Side-chain substitutions in a minibinder against ribonuclease H

The surface that this minibinder covers on ribonuclease H from Zymomonas mobilis is built mainly from helices and loops. It mixes aromatic side chains with lysines, an arginine and small, often polar residues. Every structure and every effect on binding described here is predicted by computation, and none is measured.

Target sequence: MPDSSTQDKIVMIATDGACKGNPGFGGWGALLRYQGHEKAISGSENPTTNNRMELQAVIEALSCLKKPCQIELSTDSKYVMDGLTRWIHGWQKNGWLTAAKKPVKNADLWKQLLALTRQHDIAWKWVKGHAGHPDNERADQLASDAAIALMQQEKA

Starting binder, 83 residues: QTAAGVVKYYNKEMDKAIASGDRLKILKTFKGFLIKMEEHIDDGASDREIEAFEKTYDKFIALIKKALGFKTDDEVLQATFNL

A model of the two together, with the target as the first chain:
């Protein structure tokens, strides 16, 4: 029989970021599932960008974990996926510079994320946004609600 | 300039550069593409736009490796960054 204890050891994470404007009021959300339990986290920032909130969501989700874990993390952000799978190695080698010899945008968050990814065994899964992935839809709602709440708070 | 416009422009320029056999022209064309791609991504390009850039990036890496005799993607990037 397949070893069900392997499934029980995997932390399932879904993340999403949202921003009203670019720059604008942003929110991030994440849903963590482990052994039938779930934890929902979110936060907000203004001003920010969607790409910063997508990164922040992953950083905050991984930061919740107190020990090395096996993780399956889903995101609908090509920006996050491409950074992790294509660009980040070159950035480390060249001192975090773009082809134009300018500092990589969001390098502060990329460096934090890289440090966290080294602590865990992570399988990255890209999911198409708004395509019926329940956990990512919940993460999206968490992110959107956080951004809206901050926007409402600051209008008062 | 739209992401689709950037992709169309640089595909034409890369074809011309490859046909010329000029190493410097080929690498400068790739560098120009990278700069525009990075600008669009930094400005919040959509997932669809990023996917178009990815496909073009992968195509150009393969073309440059063949045209200039590089064995790895990193060799292409190093040559481009040293311009």
């Amino acid at each position: 029989m397949p070893d069900s204890s392997t499934q029980d050891k995997i932390v399932m994470i879904a993340t999403d970021g949202a921003c009203k404007g670019n720059p604008g009021f942003g929110g991030w959300g994440a849903l963590l599932r482990y052994q039938g339990h779930e934890k929902a986290i979110s936060g907000s920032e203004n001003p920010t960008t969607n790409n910063r909130m997508e990164l922040q969501a992953v950083i905050e989700a991984l930061s919740c974990l107190k020990k090395p874990c096996q993780i399956e993390l889903s995101t609908d952000s090509k920006y996050v996926m491409d950074g992790l799978t294509r660009w980040i190695h070159g950035w480390q080698k060249n001192g975090w510079l773009t082809a134009a010899k300018k500092p990589v945008k969001n390098a502060d968050l990329w460096k934090q994320l890289l440090a966290l990814t080294r602590q865990h065994d992570i399988a990255w899964k890209w999911v198409k946004g708004h395509a019926g992935h329940p956990d990512n839809e919940r993460a999206d709602q968490l992110a959107s609600d956080a951004a809206i709440a901050l926007m409402q708070q600051e209008k008062a | 300039q739209t992401a689709a416009g950037v992709v169309k422009y640089y595909n034409k320029e890369m074809d011309k550069a490859i046909a010329s056999g000029d190493r410097l022209k080929i690498l400068k064309t790739f560098k120009g593409f990278l700069i525009k791609m990075e600008e669009h991504i930094d400005d919040g390009a959509s997932d669809r736009e990023i996917e178009a850039f990815e496909k073009t990036y992968d195509k150009f890496i393969a073309l440059i490796k063949k045209a200039l005799g590089f064995k790895t993607d990193d060799e292409v990037l190093q040559a481009t960054f040293n311009l």

In the starting model, the binder's second helix lies against the target loop around Ala99 and reaches target Tyr79 and Trp87. Its third helix meets target Lys78, Asp82 and Arg86, and its fourth reaches target Lys93 and Lys101. Each variant is compared with the baseline, the best design so far, and its substitutions carry forward only if it becomes the new baseline. Substituted positions always belong to the binder.

The first variant has methionine in place of Leu34 and valine in place of Met37, both in the second helix. Predicted affinity is essentially unchanged. The shorter Val37 gives up target Trp87, while residue 34 moves from target Ala99 onto that same ring, so one methionine may stand in for the other.

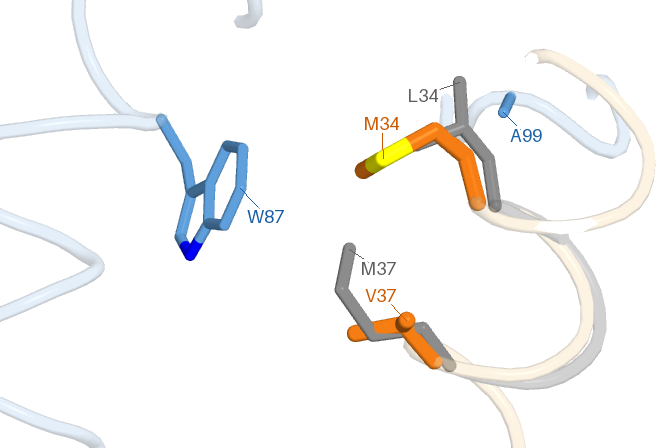
Methionine for Leu34 and valine for Met37, with old side chains gray, new ones orange, and target Trp87 and Ala99 blue. These views use one predicted model apiece and draw its polar contacts as dashes; the text goes by what most predictions agree on, which may be fewer bonds.

With tryptophan in place of Asp58, in the third helix, predicted affinity decreases sharply. The aspartate forms a salt bridge with target Arg86, which a bulky neutral ring cannot do. That loss is a plausible cause, but the variant cannot be placed reliably on the target, so its contacts are unknown.

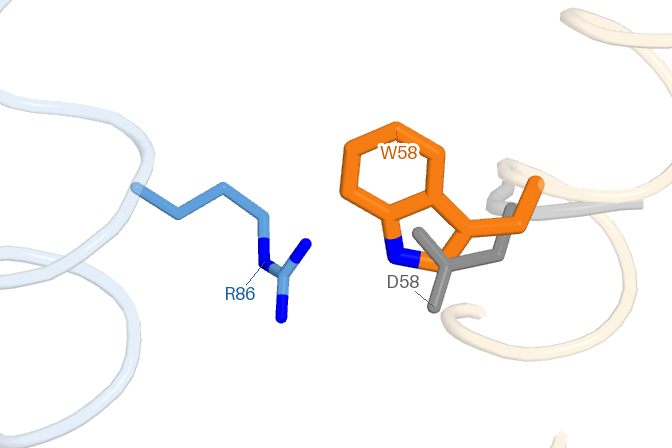
Tryptophan for Asp58, with target Arg86.

Glutamine in place of Asp42 and tyrosine in place of Glu54 have a negative predicted effect. Gln42 stays against target Lys105 and hydrogen-bonds to its backbone. Tyr54 gains a hydrogen bond to target Trp87 but forfeits the glutamate's salt bridge to target Lys78. Removing acidic groups beside a basic surface may cost more than the new bonds return.

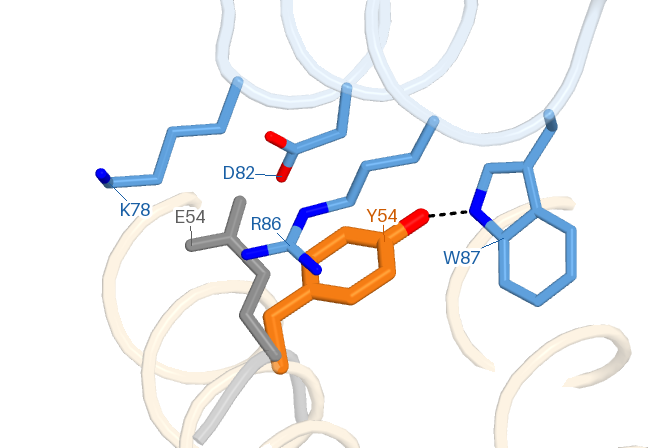
Tyrosine for Glu54, with target Lys78, Asp82, Arg86 and Trp87.

Tyrosine in place of Leu34 comes with asparagine in place of Tyr57. Predicted affinity increases, and this variant becomes the baseline. Tyr34 rests on target Ala99 as leucine does, while Asn57 leaves target Trp87 and only grazes target Arg86. Binder Met37 also loses its packing on Trp87, but binder Ile41 and Ile50 now meet the ring, and binder Glu54 switches its salt bridge from target Lys78 to Arg86. Removing the large Tyr57 may permit this rearrangement, though neither substitution is tested alone.

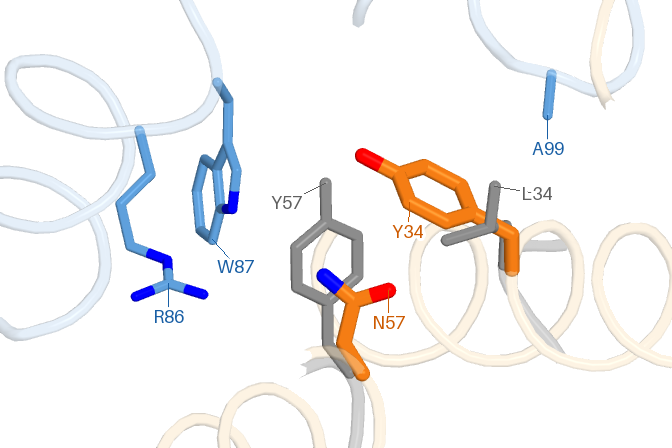
Tyrosine for Leu34 and asparagine for Tyr57, with target Arg86, Trp87 and Ala99.

Glutamine in place of Gly44 and phenylalanine in place of Glu54 leave predicted affinity about level. The binder shifts, and Gln44, in the loop between the second and third helices, hydrogen-bonds to target Asn22 and touches target Thr49. Phe54 lies against target Arg86 and Trp87 without the glutamate's salt bridge and hydrogen bond. Gain and loss may cancel.

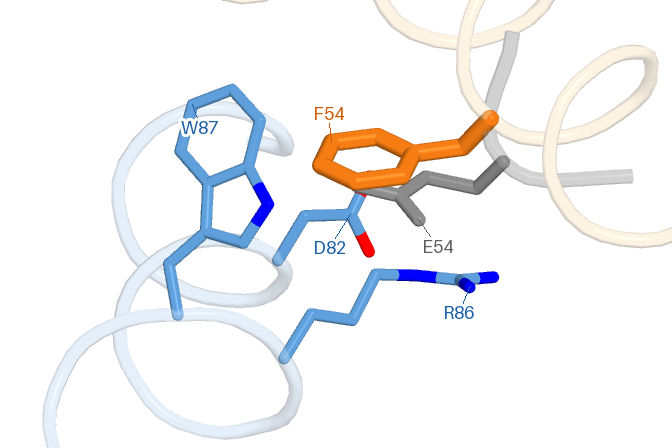
Phenylalanine for Glu54, with target Asp82, Arg86 and Trp87.

With lysines in place of Ala19 and Leu24, the predicted effect is strongly negative. Neither position has a lasting contact with the target before or after, so direct contacts do not explain it. The charges may disturb the binder's own helix packing, and elsewhere binder Phe81 loses its backbone hydrogen bond to target Lys101.

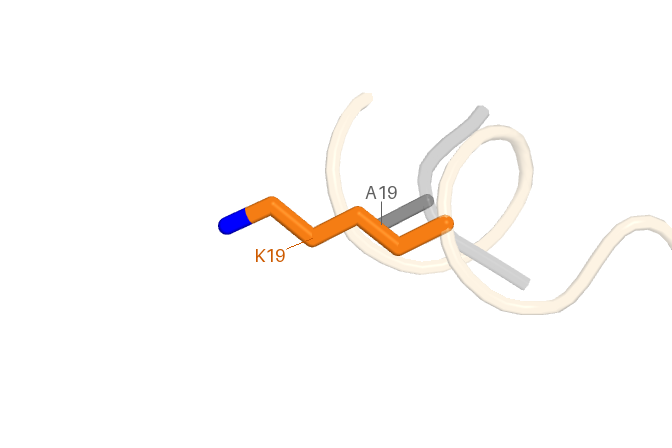
Lysine for Ala19, with no target residue near enough to draw.

Glutamate in place of Lys66 makes no appreciable difference to predicted affinity. This third-helix position stays out of the interface with either side chain, which probably explains why it tolerates a reversal of charge.

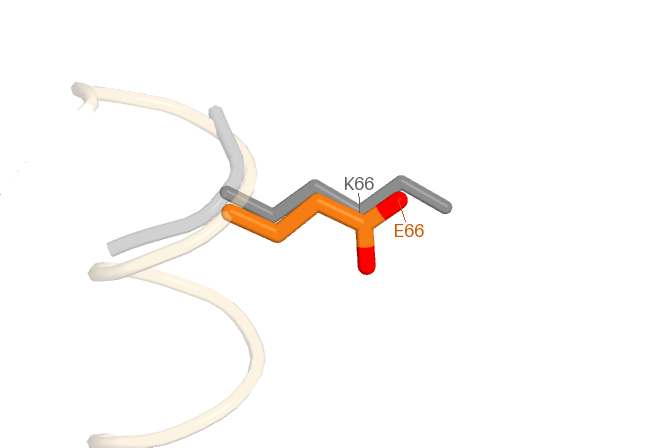
Glutamate for Lys66, with no target residue close by.

With glutamate in place of Gly44, predicted affinity increases, and the substitution joins the baseline. Glycine only brushes target Asn22 and Asn51. Glutamate settles against both and forms hydrogen bonds with target Thr49 and Asn51 and with the backbone of target Asn50 and Asn51. These last residues begin a helix, where free backbone NH groups typically welcome a carboxylate, a likely reason for the gain.

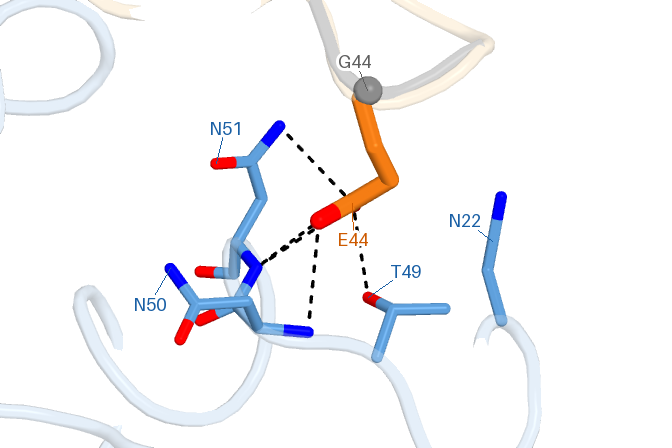
Glutamate for Gly44, with target Asn22, Thr49, Asn50 and Asn51.

The next variant has leucine in place of Tyr34 and asparagine in place of Asp47. The predicted effect is slightly positive, and both are kept. Leu34 restores packing on target Ala99, which the tyrosine by now hardly reaches. Asn47 retains the aspartate's hydrogen bond to the backbone of target Lys78 and adds another to that of target Asp76, as suits an amide that can both donate and accept. Either change could supply the small gain.

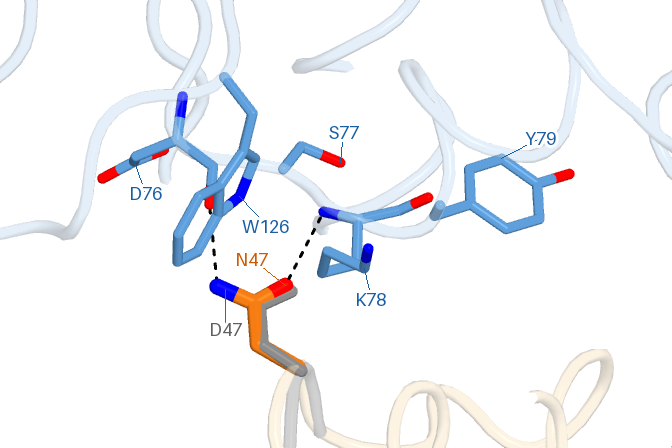
Asparagine for Asp47, with target Asp76, Ser77, Lys78, Tyr79 and Trp126.

With histidine in place of Glu38 and aspartate in place of Glu54, predicted affinity decreases. His38 still touches target Thr98 but loses the packing and backbone hydrogen bond at target Ala99. Asp54 forms salt bridges with target Lys78 and Arg86 but no longer reaches target Trp87. Length may matter as well as charge here, although the two losses cannot be separated.

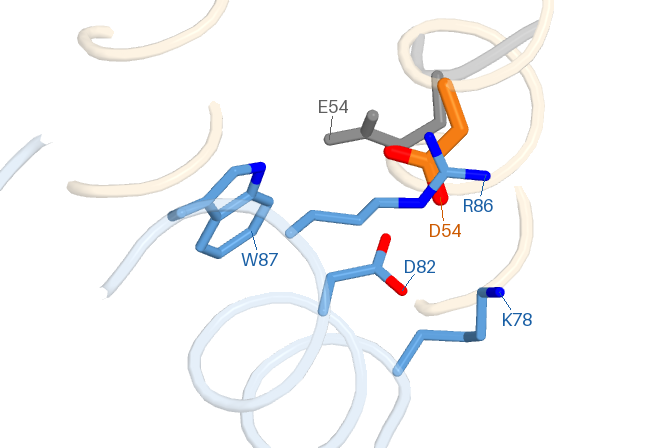
Aspartate for Glu54, with target Lys78, Asp82, Arg86 and Trp87.

Tryptophan in place of Asp42 and serine in place of Glu44 give a negative predicted effect. Trp42 extends the contact at target Lys105 to target Trp91, Thr98 and Val104. Ser44 bonds to target Asn22 but lacks the glutamate's hydrogen bonds to target Thr49, Asn50 and Asn51. The wider packing apparently fails to repay the loss of these bonds or of the negative charges.

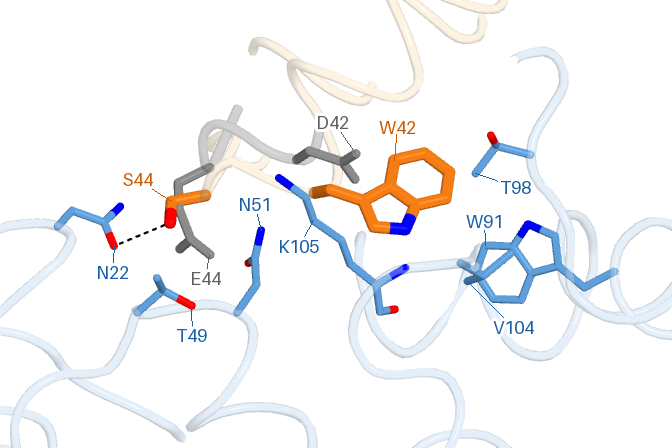
Serine for Glu44 and tryptophan for Asp42, with target Asn22, Thr49, Asn51, Trp91 and Lys105.

Glutamate in place of Ala4, together with glycine in place of Glu44, is about neutral for predicted affinity. Position 4 stays off the target. Gly44 loses the glutamate's hydrogen bonds, so the earlier gain would suggest a penalty. New bonds from the backbone of binder Ile41 and Asp43 to target Asn51 and Asn22 may compensate, as may the preserved net charge. The baseline keeps Glu44.

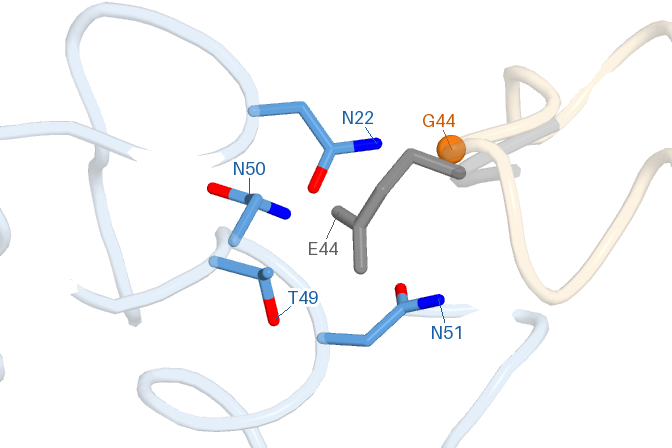
Glycine for Glu44, with target Asn22, Thr49, Asn50 and Asn51.

With leucine in place of Glu38 and tyrosine in place of Glu51, predicted affinity decreases greatly. No dependable model of the complex emerges, so only the old contacts offer clues. Leucine cannot reproduce the side-chain hydrogen bond to the backbone of target Ala99, and tyrosine may be too bulky where Glu51 meets target Lys78.

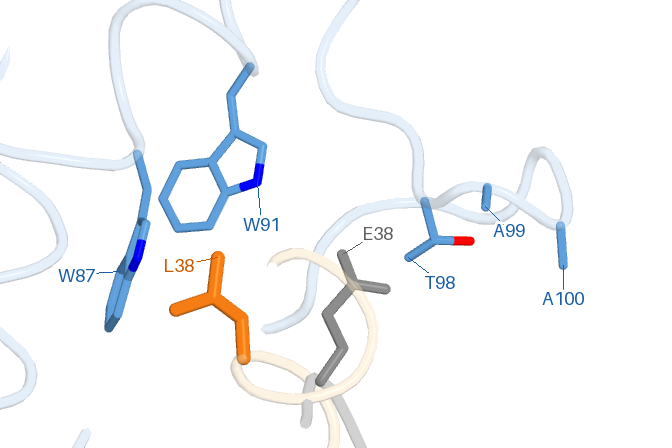
Leucine for Glu38, with target Trp87, Trp91, Thr98, Ala99 and Ala100.

Glutamine in place of Ile50 and serine in place of Phe81 have little predicted effect. Gln50 gives up target Tyr79 but hydrogen-bonds to target Asp82 and the backbone of target Lys78. Ser81 loses the ring's packing on target Asn94, Leu97 and Lys101, but keeps its backbone bond to that lysine and adds a side-chain bond. Polar contacts seem to offset the lost packing.

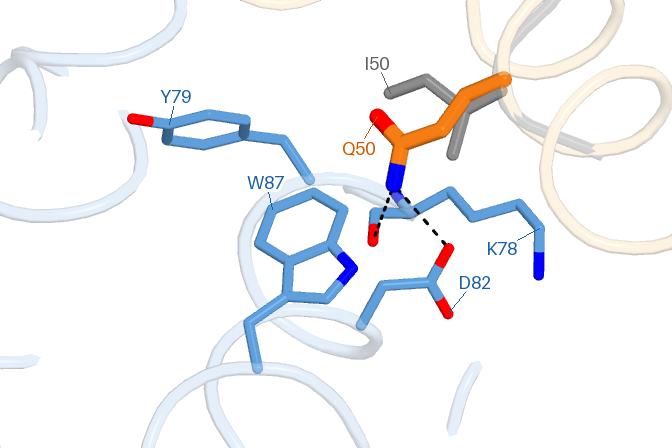
Glutamine for Ile50, with target Lys78, Tyr79, Asp82 and Trp87.

With phenylalanine in place of Tyr9 and methionine in place of Phe81, predicted affinity holds steady. Position 9 lies outside the interface. Met81 moves its packing to target Thr98 and Ala99 while preserving the backbone bond to target Lys101, which may matter more than the identity of this side chain.

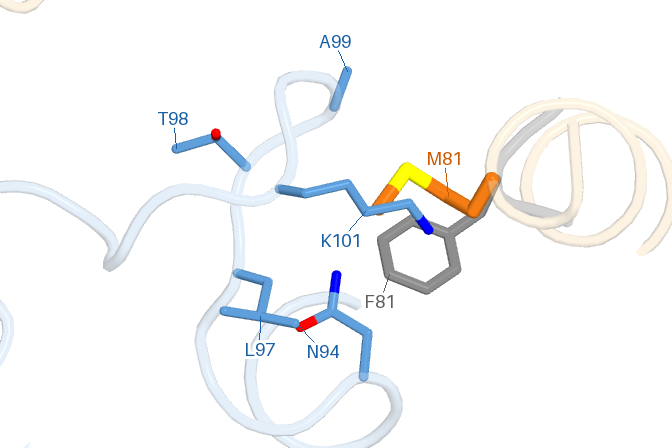
Methionine for Phe81, with target Asn94, Leu97, Thr98, Ala99 and Lys101.

For asparagine in place of Asp43 and glycine in place of Glu44, the predicted effect is negative. The backbone of Asn43 bonds to target Asn22, which Asp43 only skims, but the glutamate's hydrogen bonds disappear. Unlike the earlier variant that returns to Gly44, this one removes two acidic groups and adds none, so charge may account for the difference.

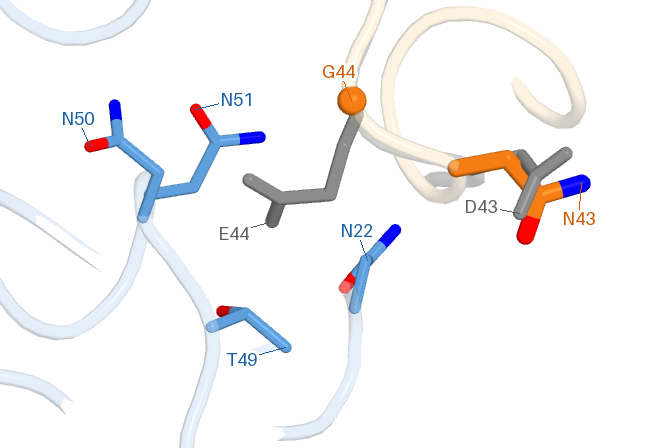
Glycine for Glu44 and asparagine for Asp43, with target Asn22, Thr49, Asn50 and Asn51.

Glutamate in place of Leu77, in the fourth helix, leaves predicted affinity much the same. Neither side chain engages the target consistently. The neighbouring binder Gln78 picks up contacts with target Lys93 and Asn94, without evident benefit.

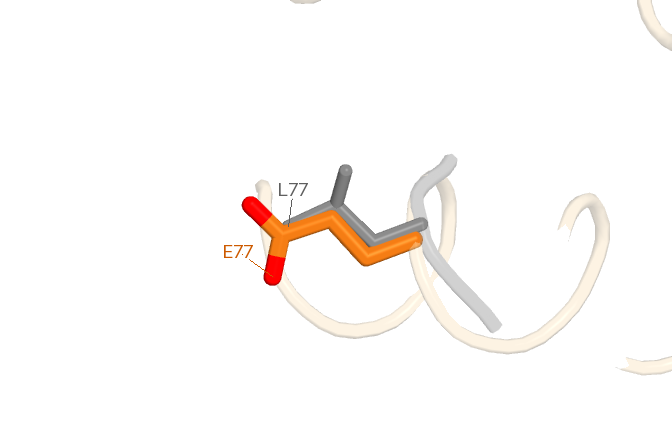
Glutamate for Leu77, with no target residue near enough to show.

With leucine in place of Ile35 and histidine in place of Met37, predicted affinity decreases steeply. The local contacts do not show why: residue 35 still lies on target Ala99 and Ala100, and residue 37 remains at the edge of target Trp87. Binder Leu34 leaves Ala99 and binder Asp42 rearranges its bonds, which suggests that the second helix sits differently.

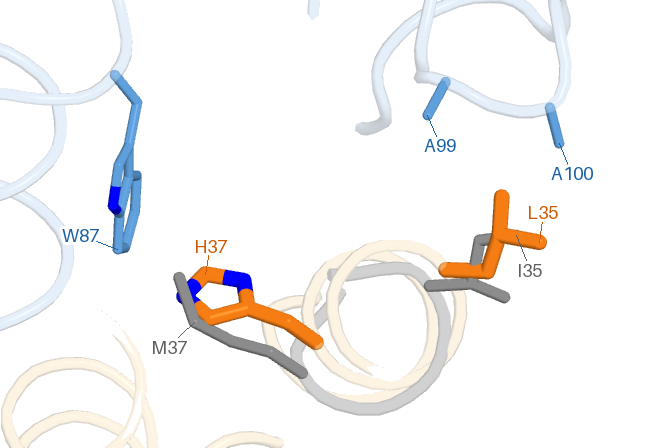
Leucine for Ile35 and histidine for Met37, with target Trp87, Ala99 and Ala100.

Isoleucine in place of Glu51 and lysine in place of Asn57 have a positive predicted effect, and both enter the baseline. Ile51 touches target Lys78, as the glutamate does, and may suit the hydrocarbon part of that side chain. Residue 57 exchanges a marginal contact with target Arg86 for an equally faint one with target Trp87. These small differences do not reveal the source of the gain.

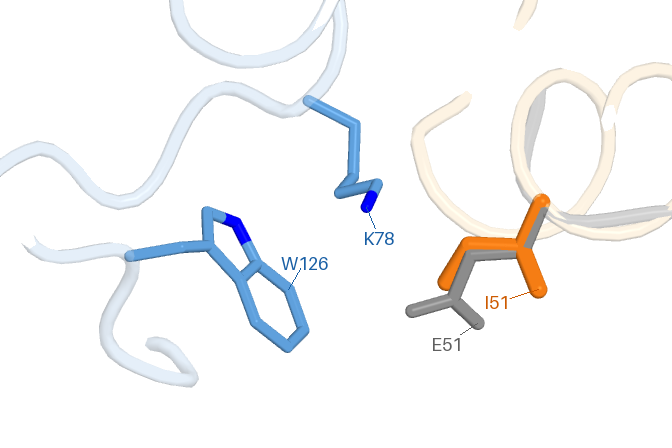
Isoleucine for Glu51, with target Lys78 and Trp126.

This baseline is the best design overall. It differs from the start by Glu44, Asn47, Ile51 and Lys57, its interface is modelled with confidence, and its predicted affinity is far higher.

Final sequence: QTAAGVVKYYNKEMDKAIASGDRLKILKTFKGFLIKMEEHIDDEASNREIIAFEKTKDKFIALIKKALGFKTDDEVLQATFNL

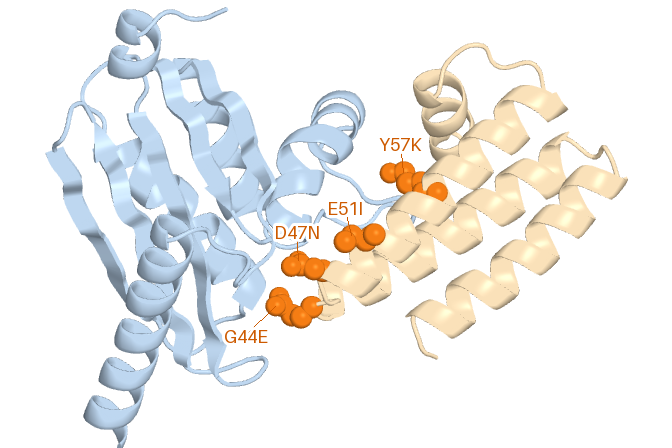
The whole final complex, with the target pale blue, the binder pale orange, and side chains that differ from the start as orange spheres.

Against this target, the predictions favor a nonpolar centre bordered by polar and acidic groups. Binder Ile41 and Ile50 cover target Tyr79 and Trp87, with binder Ile51 beside target Lys78, while binder Leu34 and Ile35 rest on the target loop at Ala99. The border is best served by side chains that hydrogen-bond to the target's backbone: glutamate at 38, asparagine at 47 and glutamate at 44. Only Glu44 shows its benefit in isolation, and one paired variant does without it at no clear cost.

The models also favor aspartate at 58 and glutamate at 54 facing target Arg86, the glutamate being long enough to reach target Trp87 too. The better designs have asparagine or lysine at 57 instead of tyrosine, and position 81 accepts varied side chains while its backbone bond to target Lys101 persists. The changes to avoid are tryptophan at 58 and, on the less certain evidence of paired substitutions, loss of the acidic groups at 38 and 42 to 44, lysines at 19 and 24, and leucine at 35 with histidine at 37. Large aromatic side chains at 42 or 54 find contacts on the target, but no variant carrying them increases predicted affinity.